Engineer: The target is a bacterial DUF1330 domain-containing protein: MAKGYWIANNNIFDMDGLLRYRDANREVMTKYGAVFLVMHGQQRIQEGSSRAKQIVVEFPSYRDAVDYHDSIEYQNAAKMRRAISEGALVIVEGYDGPQGMHL

The starting binder is an antibody Fv: VH: QVQLQQSGPRLVRPSQTLSLTCAISGDSVSREFIPWSWIRQSPSRGLEWLGRTLLIGSWNNDYAVSVKSRITVNPDTSRNQFTLQLNSVTPEDTALYYCARLPVSGVSDPDRKKDYWGQGTLVTVSS VL: QSALTQPASVSGSPGQSITISCTGTSSDVGNLKYVNWYQQHPDKAPKVLLYEVSKRASGVSSRFSGSKSGNTASLTISGLQAEDQADYHCSSRNRNNQYVFGGGTKLTVL

This is the structural model for those sequences.
């Protein structure tokens, strides 16, 4: 079964607000099996422009990623995030096919 | 018991770099989601937040607009400290400098609601 | 830059109540969602007195209270005592990851 992913890129206007948002969500994200693969890591913009912060979260399935997003718990926390940042969040199904080689 | 101990020069000449160090005991500079700040105080400006370093995945630094082009705040995890570098100083940078761990609002952890300040370092910028 | 305005000084007699205001003057700071108050005695570092508008830090007397209405936060000290003579600073954040302090208020106990 393919994994599910949150892929987000954000500009954060209030980093204390980010801490509040993360504090509010910690246990609920664990309940849905979320694993951070990228969390504001060092980045190098190679082409075009990008927002300052990148996040990739892995879930056990696409359905788990969607169900967490749609949960009342996350939607309440999302109000906090939207108040202190701007950006995009995409939920996408992972690829289970053959790897293209030299990775 | 968290304690912040400052060190650094008290007299700096114009155009030079002001460097101050804040050593931490009782906490870790690398503890995630703890902002470590520099603040200065002068009669003409009162308290003025200068910047901070913060670990979230990687080190995230934010600086006051007034000094953003001249300031760097660096963590030093091996010595459990963080530093301020302020380049190209002028007499207007004369102030009492503090390092601090400032409270984080709206979080459930009571430890993150506490503040800790260094003892202060009066830095004079003069020729 | 100060986006928070405080009176430069206030005074009161022992036993009275006084109030210190902190007004957000910029659209970025005008809602004062998370206001802290710091007390600073001469030759000492500031120390948090109130956080999140009205919550008292550990060990702070119930004589200290905080509130806000609109874009103004207030610190009230009831039963004024000589040791309350100090500088008081409010703080908040703006939308650009800036931590801002008010100009500070010198409280004199007469």
């Amino acid at each position: 079964m393919a994994k599910g992913y949150w892929i987000a890129n954000n500009n954060i206007f209030d980093m204390d607000g980010l801490l509040r948002y993360r504090d509010a969500n910690r246990e609920v994200m664990t309940k849905y099996g979320a694993v951070f693969l990228v969390m504001h890591g060092q980045q190098r913009i190679q082409e075009g422009s990008s927002r300052a912060k990148q996040i990739v979260v892995e879930f056990p399935s696409y359905r788990d990623a969607v169900d967490y997003h749609d949960s009342i718990e996350y939607q309440n926390a999302a109000k906090m995030r939207r108040a202190i940042s701007e950006g995009a969040l995409v939920i996408v199904e992972g690829y289970d096919g053959p790897q293209g080689m030299h990775l | 018991q968290v304690q912040l101990q400052q060190s650094g020069p008290r007299l700096v000449r114009p155009s030079q770099t002001l460097s101050l160090t804040c050593a931490i005991s009782g906490d870790s500079v690398s503890r995630e989601f703890i902002p470590w700040s520099w603040i200065r105080q002068s009669p003409s400006r009162g308290l003025e937040w200068l910047g901070r370093t913060l670990l979230i995945g990687s080190w995230n630094n934010d600086y006051a607009v007034s000094v953003k082009s001249r300031i760097t705040v660096n963590p030093d995890t091996s010595r459990n400290q963080f530093t301020l570098q302020l380049n190209s100083v002028t007499p207007e940078d004369t102030a009492l400098y503090y390092c601090a761990r400032l409270p984080v609002s709206g979080v459930s952890d009571p430890d993150r609601k506490k503040d800790y300040w260094g003892q202060g370092t009066l830095v004079t910028v003069s020729s | 830059q100060s986006a928070l305005t405080q009176p430069a000084s206030v005074s009161g007699s022992p036993g009275q109540s006084i109030t210190i205001s902190c007004t957000g003057t910029s659209s970025d700071v005008g809602n004062l969602k998370y206001v802290n108050w710091y007390q600073q005695h001469p030759d000492k570092a500031p120390k948090v007195l109130l956080y999140e508008v009205s919550k008292r830090a550990s060990g702070v007397s119930s004589r200290f209270s905080g509130s806000k209405s609109g874009n103004t936060a207030s610190l009230t000290i009831s039963g004024l005592q000589a040791e309350d003579q100090a500088d008081y600073h409010c703080s908040s954040r703006n939308r650009n990851n800036q931590y801002v302090f008010g100009g500070g208020t010198k409280l004199t106990v007469l």

Where do they meet?

Analyst: Both the structures and the binding outcomes here are computed, not measured. HC and LC mark the binder's heavy and light chains, each numbered sequentially, and residues with neither label belong to the target.

The site centres on a helix carrying hydrophobic M15, L18 and L19 among charged D16, R20, R22 and D23. Beside it lie strand residues M39 and K53, and loops at F13–D14 and H40–Q42. CDR-H2 covers M15, L18 and the region around H40, while CDR-H1 rests on L19 and R22. CDR-H3 reaches L19, R20 and D23, and CDR-L3 faces I12 through D16.

Engineer: Taking the start as the reference, what does HC G106T + LC N94H do?

Analyst: Predicted affinity decreases sharply. HC G106 in CDR-H3 only grazes R20, as LC N94 in CDR-L3 does F13, and the variant has no reliable pose. Glycine may allow a loop shape that larger residues disturb, but neither mutation is isolated.

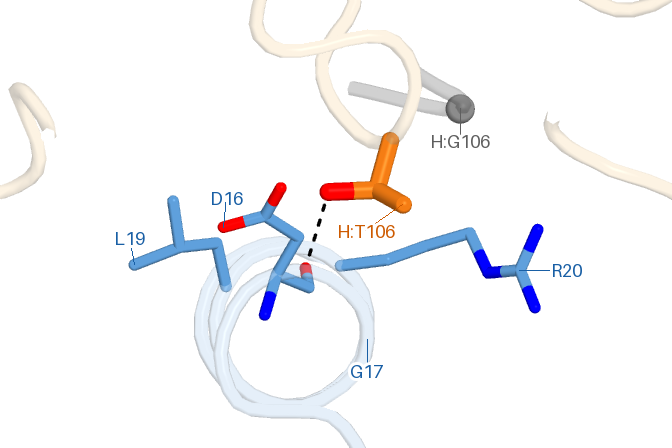
HC G106T near target D16, G17, L19 and R20, with the old side chain gray, the new one orange and target residues blue. In every panel, a dashed line is a polar contact in that particular model; the description keeps to bonds found in a majority of the models.

Engineer: And HC S58D?

Analyst: It is predicted to impair binding. This CDR-H2 serine hydrogen-bonds to the H40 backbone and lies against G41. An aspartate side chain cannot donate such a bond, which may matter in this setting, though its placement is too uncertain to tell.

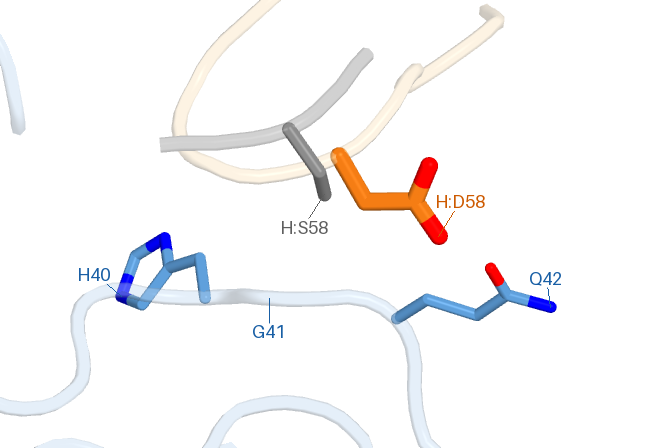
HC S58D beside target H40, G41 and Q42.

Engineer: What about HC I56F + HC G106A + HC V107S + LC R93Y?

Analyst: That variant is expected to be a much weaker binder. In the reference, HC I56 in CDR-H2 touches L18, M39 and H40, HC V107 covers L19 and R20, and LC R93 forms salt bridges with D14 and D16. Losing hydrophobic surface or charge pairing could contribute, but no dependable pose emerges to show it.

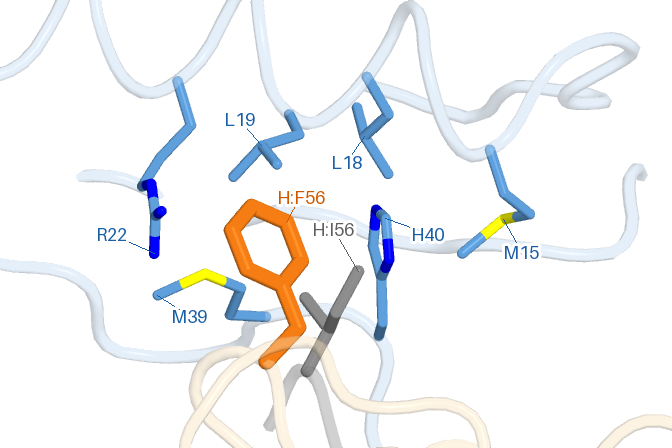
HC I56F among target M15, L18, L19, R22, M39 and H40.

Engineer: How does HC S58D + HC G106A fare?

Analyst: The pair is computed to be unfavorable. It removes the hydroxyl near H40 and adds a methyl group near R20, with the new contacts unresolved. The alanine evidently does not rescue the aspartate.

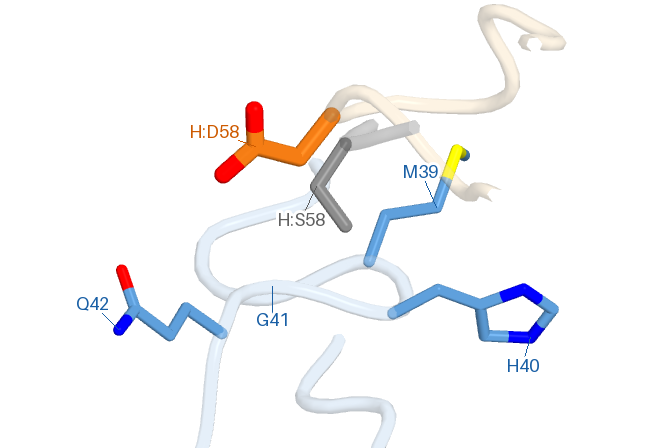
HC S58D with target M39, H40, G41 and Q42.

Engineer: What happens with HC F33Y + HC P35K + HC V107Y + LC N97R?

Analyst: Predicted affinity decreases greatly, so the start remains the reference. In CDR-H1, HC F33 leans on L19 and R22, and HC P35 skims D16. HC V107 sits against the helix, while LC N97 hydrogen-bonds along the backbone from I12 to M15. Every replacement is larger, so crowding is plausible, but the variant cannot be placed with confidence.

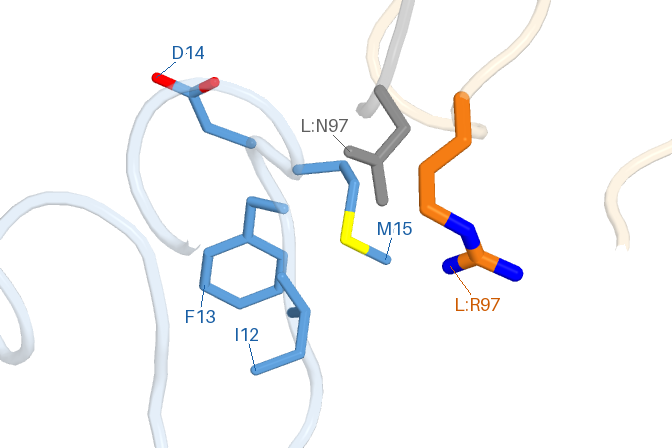
LC N97R alongside target I12, F13, D14 and M15.

Engineer: And HC E32Y + LC R93K?

Analyst: This is expected to be a much stronger binder, and it becomes the reference. HC E32 in CDR-H1 hardly reaches M39, whereas the tyrosine settles against it, joined by HC F33. HC I56 gains contact with M15 and a backbone hydrogen bond to H40. LC K93 keeps the D14 salt bridge, loses the one to D16 and sits near the like charge of R20. Better packing around M39 may outweigh those costs, although neither mutation can take the credit alone.

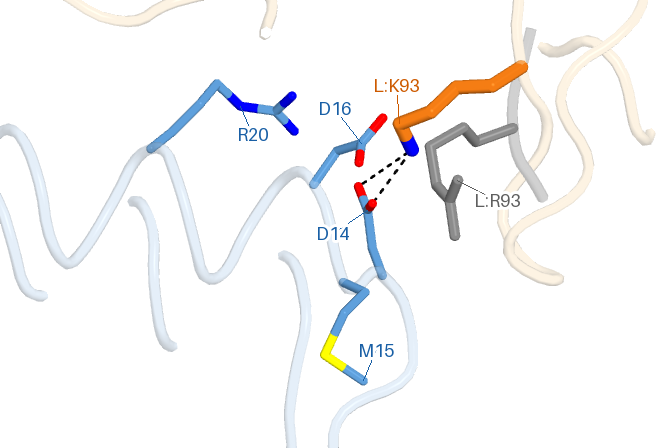
LC R93K near target D14, M15, D16 and R20.

Engineer: From there, what does HC Y32Q + HC G106N + HC V107Y + LC Y34V do?

Analyst: It is computed to be highly unfavorable. It removes the HC Y32 ring from M39 and the CDR-L1 ring of LC Y34 from R20, and enlarges CDR-H3 where HC V107 meets R20 and D23. Lost packing and added bulk are both possible causes, with no trustworthy pose to distinguish them.

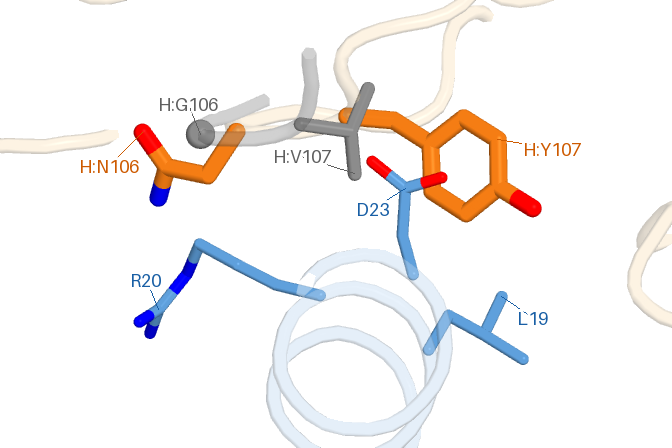
HC V107Y + HC G106N by target L19, R20 and D23.

Engineer: How about HC G57Q + HC D109H?

Analyst: Predicted affinity is essentially unchanged, and the reference stays. In CDR-H2, HC Q57 rests on G41, which the glycine only brushes. In CDR-H3, HC H109 gives up a faint contact with D23. Nearby, HC I56 gains M39 but loses M15 and L18, so gains and losses may cancel.

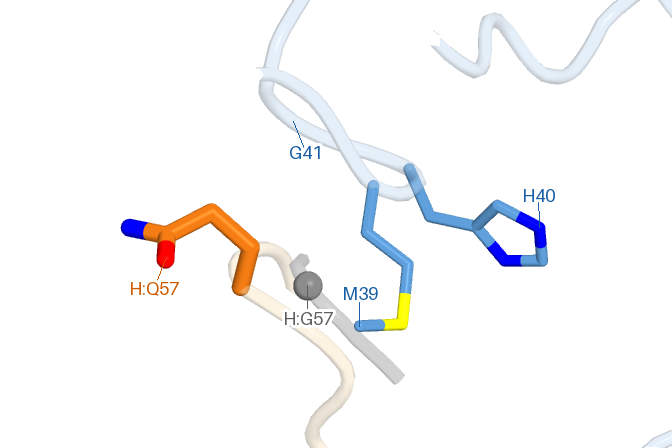
HC G57Q next to target M39, H40 and G41.

Engineer: What comes of HC G106A + HC V107S?

Analyst: The pair is predicted to impair binding severely. The alanine gains contact with D16 and R20, but the serine loses valine's hold on R20 and D23 and merely grazes L19. The binder shifts, taking HC Y32 and HC F33 off M39. This part of CDR-H3 may therefore help position the other loops.

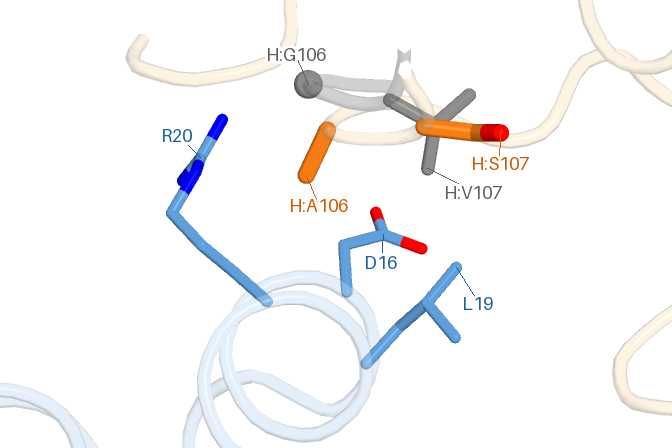
HC V107S + HC G106A with target D16, L19 and R20, the old binder laid onto the new pose.

Engineer: And HC S58D on the present reference?

Analyst: Here it is predicted to improve binding, and it is carried forward. The main-chain hydrogen bond with H40 survives, while serine's side-chain bond and G41 contact give way to packing against H40 and a salt bridge with K53. The same mutation is unfavorable in the starting design, so HC E32Y + LC R93K may seat the loop where the charge becomes useful.

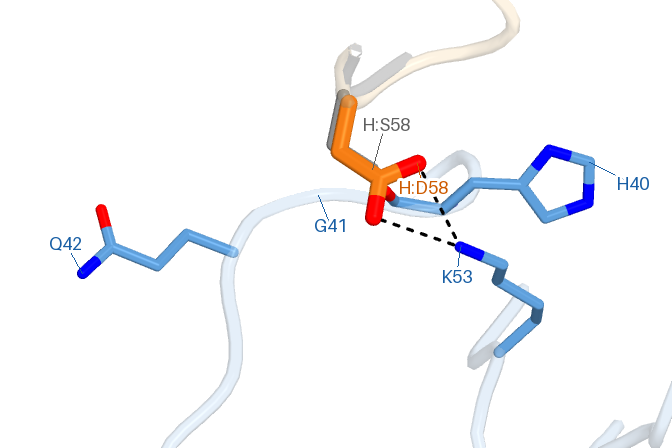
HC S58D among target H40, G41, Q42 and K53.

Engineer: What does HC I56F do by itself?

Analyst: Predicted affinity decreases steeply. The ring keeps L18 and H40 and reaches R22 and M39, but loses isoleucine's contacts with M15 and K53 and its backbone hydrogen bond to H40. HC F33 also leaves M39, and HC P35 leaves L19. With these neighbours, the extra bulk appears to disturb CDR-H1 packing.

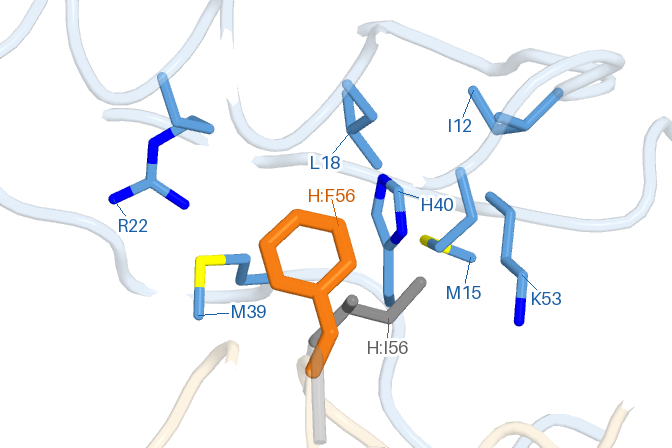
HC I56F with target I12, M15, L18, R22, M39, H40 and K53.

Engineer: What about HC V107K + HC D109H?

Analyst: The result is expected to be a far weaker binder. In the reference, HC V107 lies against R20 and D23, and the HC D109 backbone hydrogen-bonds to D23. Lysine might be repelled by R20, but the variant's pose is too uncertain to confirm that.

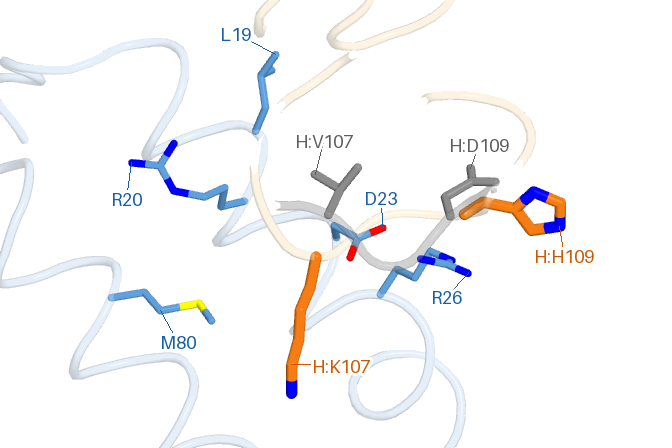
HC V107K + HC D109H laid onto the earlier design's pose, with target L19, R20, D23, R26 and M80.

Engineer: And LC K93D?

Analyst: That mutation is computed to be strongly unfavorable. The lysine pairs with D14 and touches D16, so reversing its charge probably brings repulsion from these acids in this setting. No convincing bound arrangement appears.

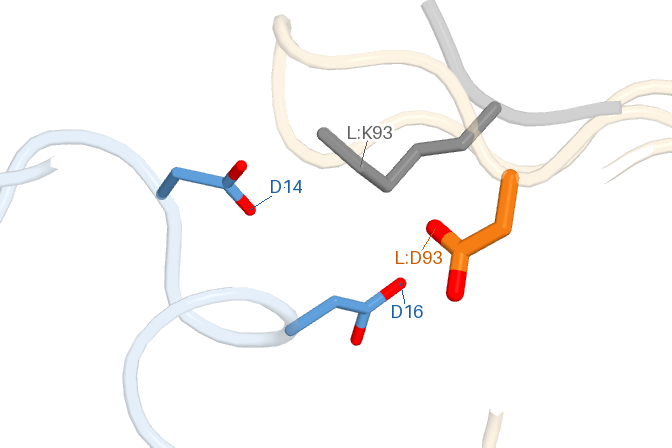
LC K93D laid onto the earlier design's pose, with target D14 and D16.

Engineer: How does the round with HC V107L + HC D109T go?

Analyst: Predicted affinity decreases. Leucine retains R20 and D23 and adds L19, but threonine loses the backbone hydrogen bond to D23 and only skims it and R26. Elsewhere, HC Y32 leaves M39, HC P35 leaves L19 and HC I56 leaves L18. The local gain seems too small to offset these losses.

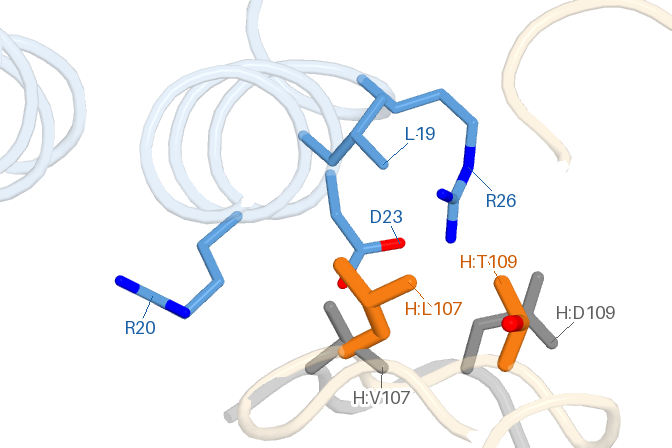
HC V107L + HC D109T beside target L19, R20, D23 and R26.

Engineer: What of HC D58T + HC S105E + LC N97I + LC Y99H?

Analyst: Together they are predicted to impair binding greatly. HC T58 hydrogen-bonds to the H40 backbone but loses the K53 salt bridge, and HC E105 in CDR-H3 stays marginal to R20. In CDR-L3, LC I97 touches D14 in place of asparagine's bonds to the F13 and M15 backbone, and LC H99 loses tyrosine's bond to D16. LC K93 also loses its D14 bridge. The thinner polar network is a likely cause.

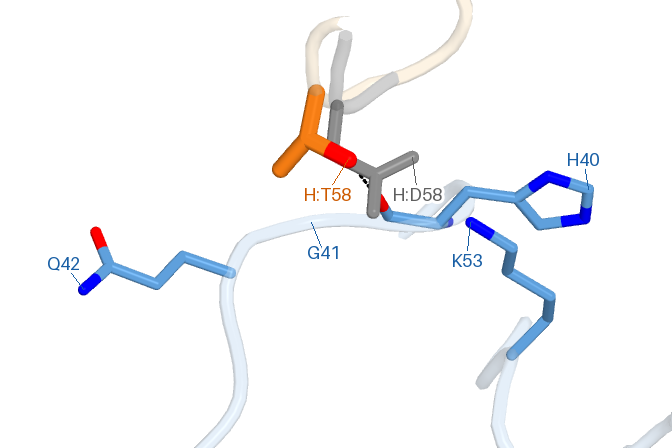
HC D58T near target H40, G41, Q42 and K53.

Engineer: And HC Y32E + HC I56F + LC K93D + LC N94V?

Analyst: Predicted affinity increases, making this the reference. HC F56 spans M15, L18, L19, R22, M39 and H40, while HC E32 largely withdraws from M39. LC D93 trades the D14 salt bridge for one with R20, though it remains near the like charges of D14 and D16. LC position 94 has no lasting contact before or after.

HC I56F and LC K93D are each strongly unfavorable alone. Removing the tyrosine may make room for phenylalanine, and R20 may compensate the aspartate, but this round cannot separate those effects.

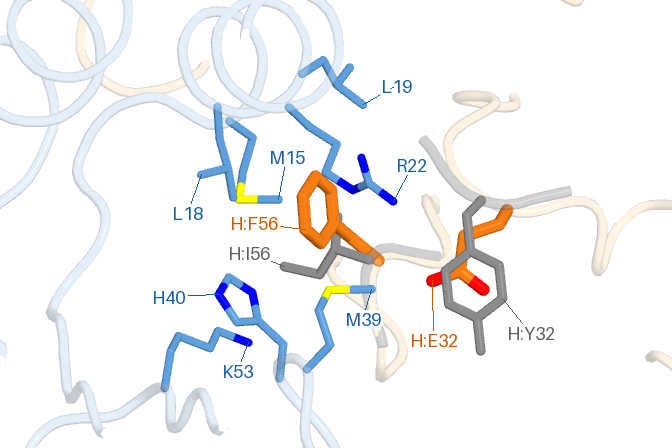
HC I56F + HC Y32E among target M15, L18, L19, R22, M39, H40 and K53.

Engineer: Which design is best overall?

Analyst: That one, which is expected to be a much stronger binder than the start. It carries HC I56F + HC S58D + LC R93D + LC N94V, with HC E32 restored: VH: QVQLQQSGPRLVRPSQTLSLTCAISGDSVSREFIPWSWIRQSPSRGLEWLGRTLLFGDWNNDYAVSVKSRITVNPDTSRNQFTLQLNSVTPEDTALYYCARLPVSGVSDPDRKKDYWGQGTLVTVSS VL: QSALTQPASVSGSPGQSITISCTGTSSDVGNLKYVNWYQQHPDKAPKVLLYEVSKRASGVSSRFSGSKSGNTASLTISGLQAEDQADYHCSSDVRNNQYVFGGGTKLTVL

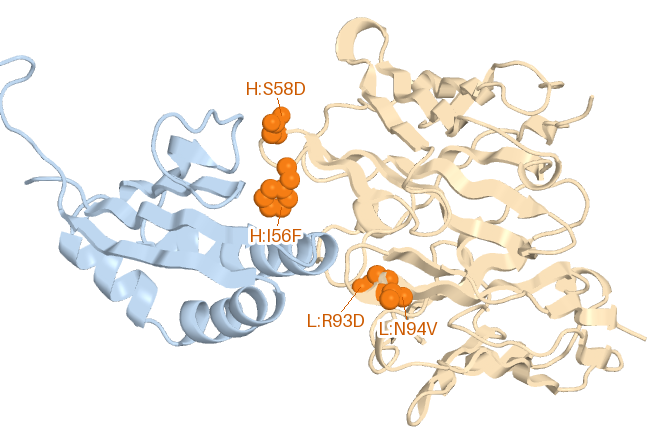
The whole final complex, with the target pale blue, the binder pale orange and side chains that differ from the start as orange spheres.

Engineer: So what does this target want from a binder?

Analyst: The predictions favor hydrophobic cover over M15, L18, L19 and M39, supplied in the confidently modelled final interface by HC F33, HC L54 and HC F56. An aromatic ring at either HC 32 or HC 56 appears in improved designs, while having both is disfavored in the setting tried.

Around that patch they favor polar partners: HC R52 for D16, HC N60 for K53, HC S108 for D23 and LC N97 for the M15 backbone. Aspartate suits HC 58 in the later designs and holds H40 through its backbone, although its K53 bridge is absent from the final interface. LC 93 can be basic and pair with D14 or, with the accompanying mutations, acidic and join LC Y34 at R20.

The predictions also favor keeping HC G106 tiny, HC V107 compact and hydrophobic, and LC N97 able to hydrogen-bond, although their replacements all come with other mutations. They argue against gaining a local contact at the expense of neighbouring packing, and against assuming that a mutation behaves alike in every background.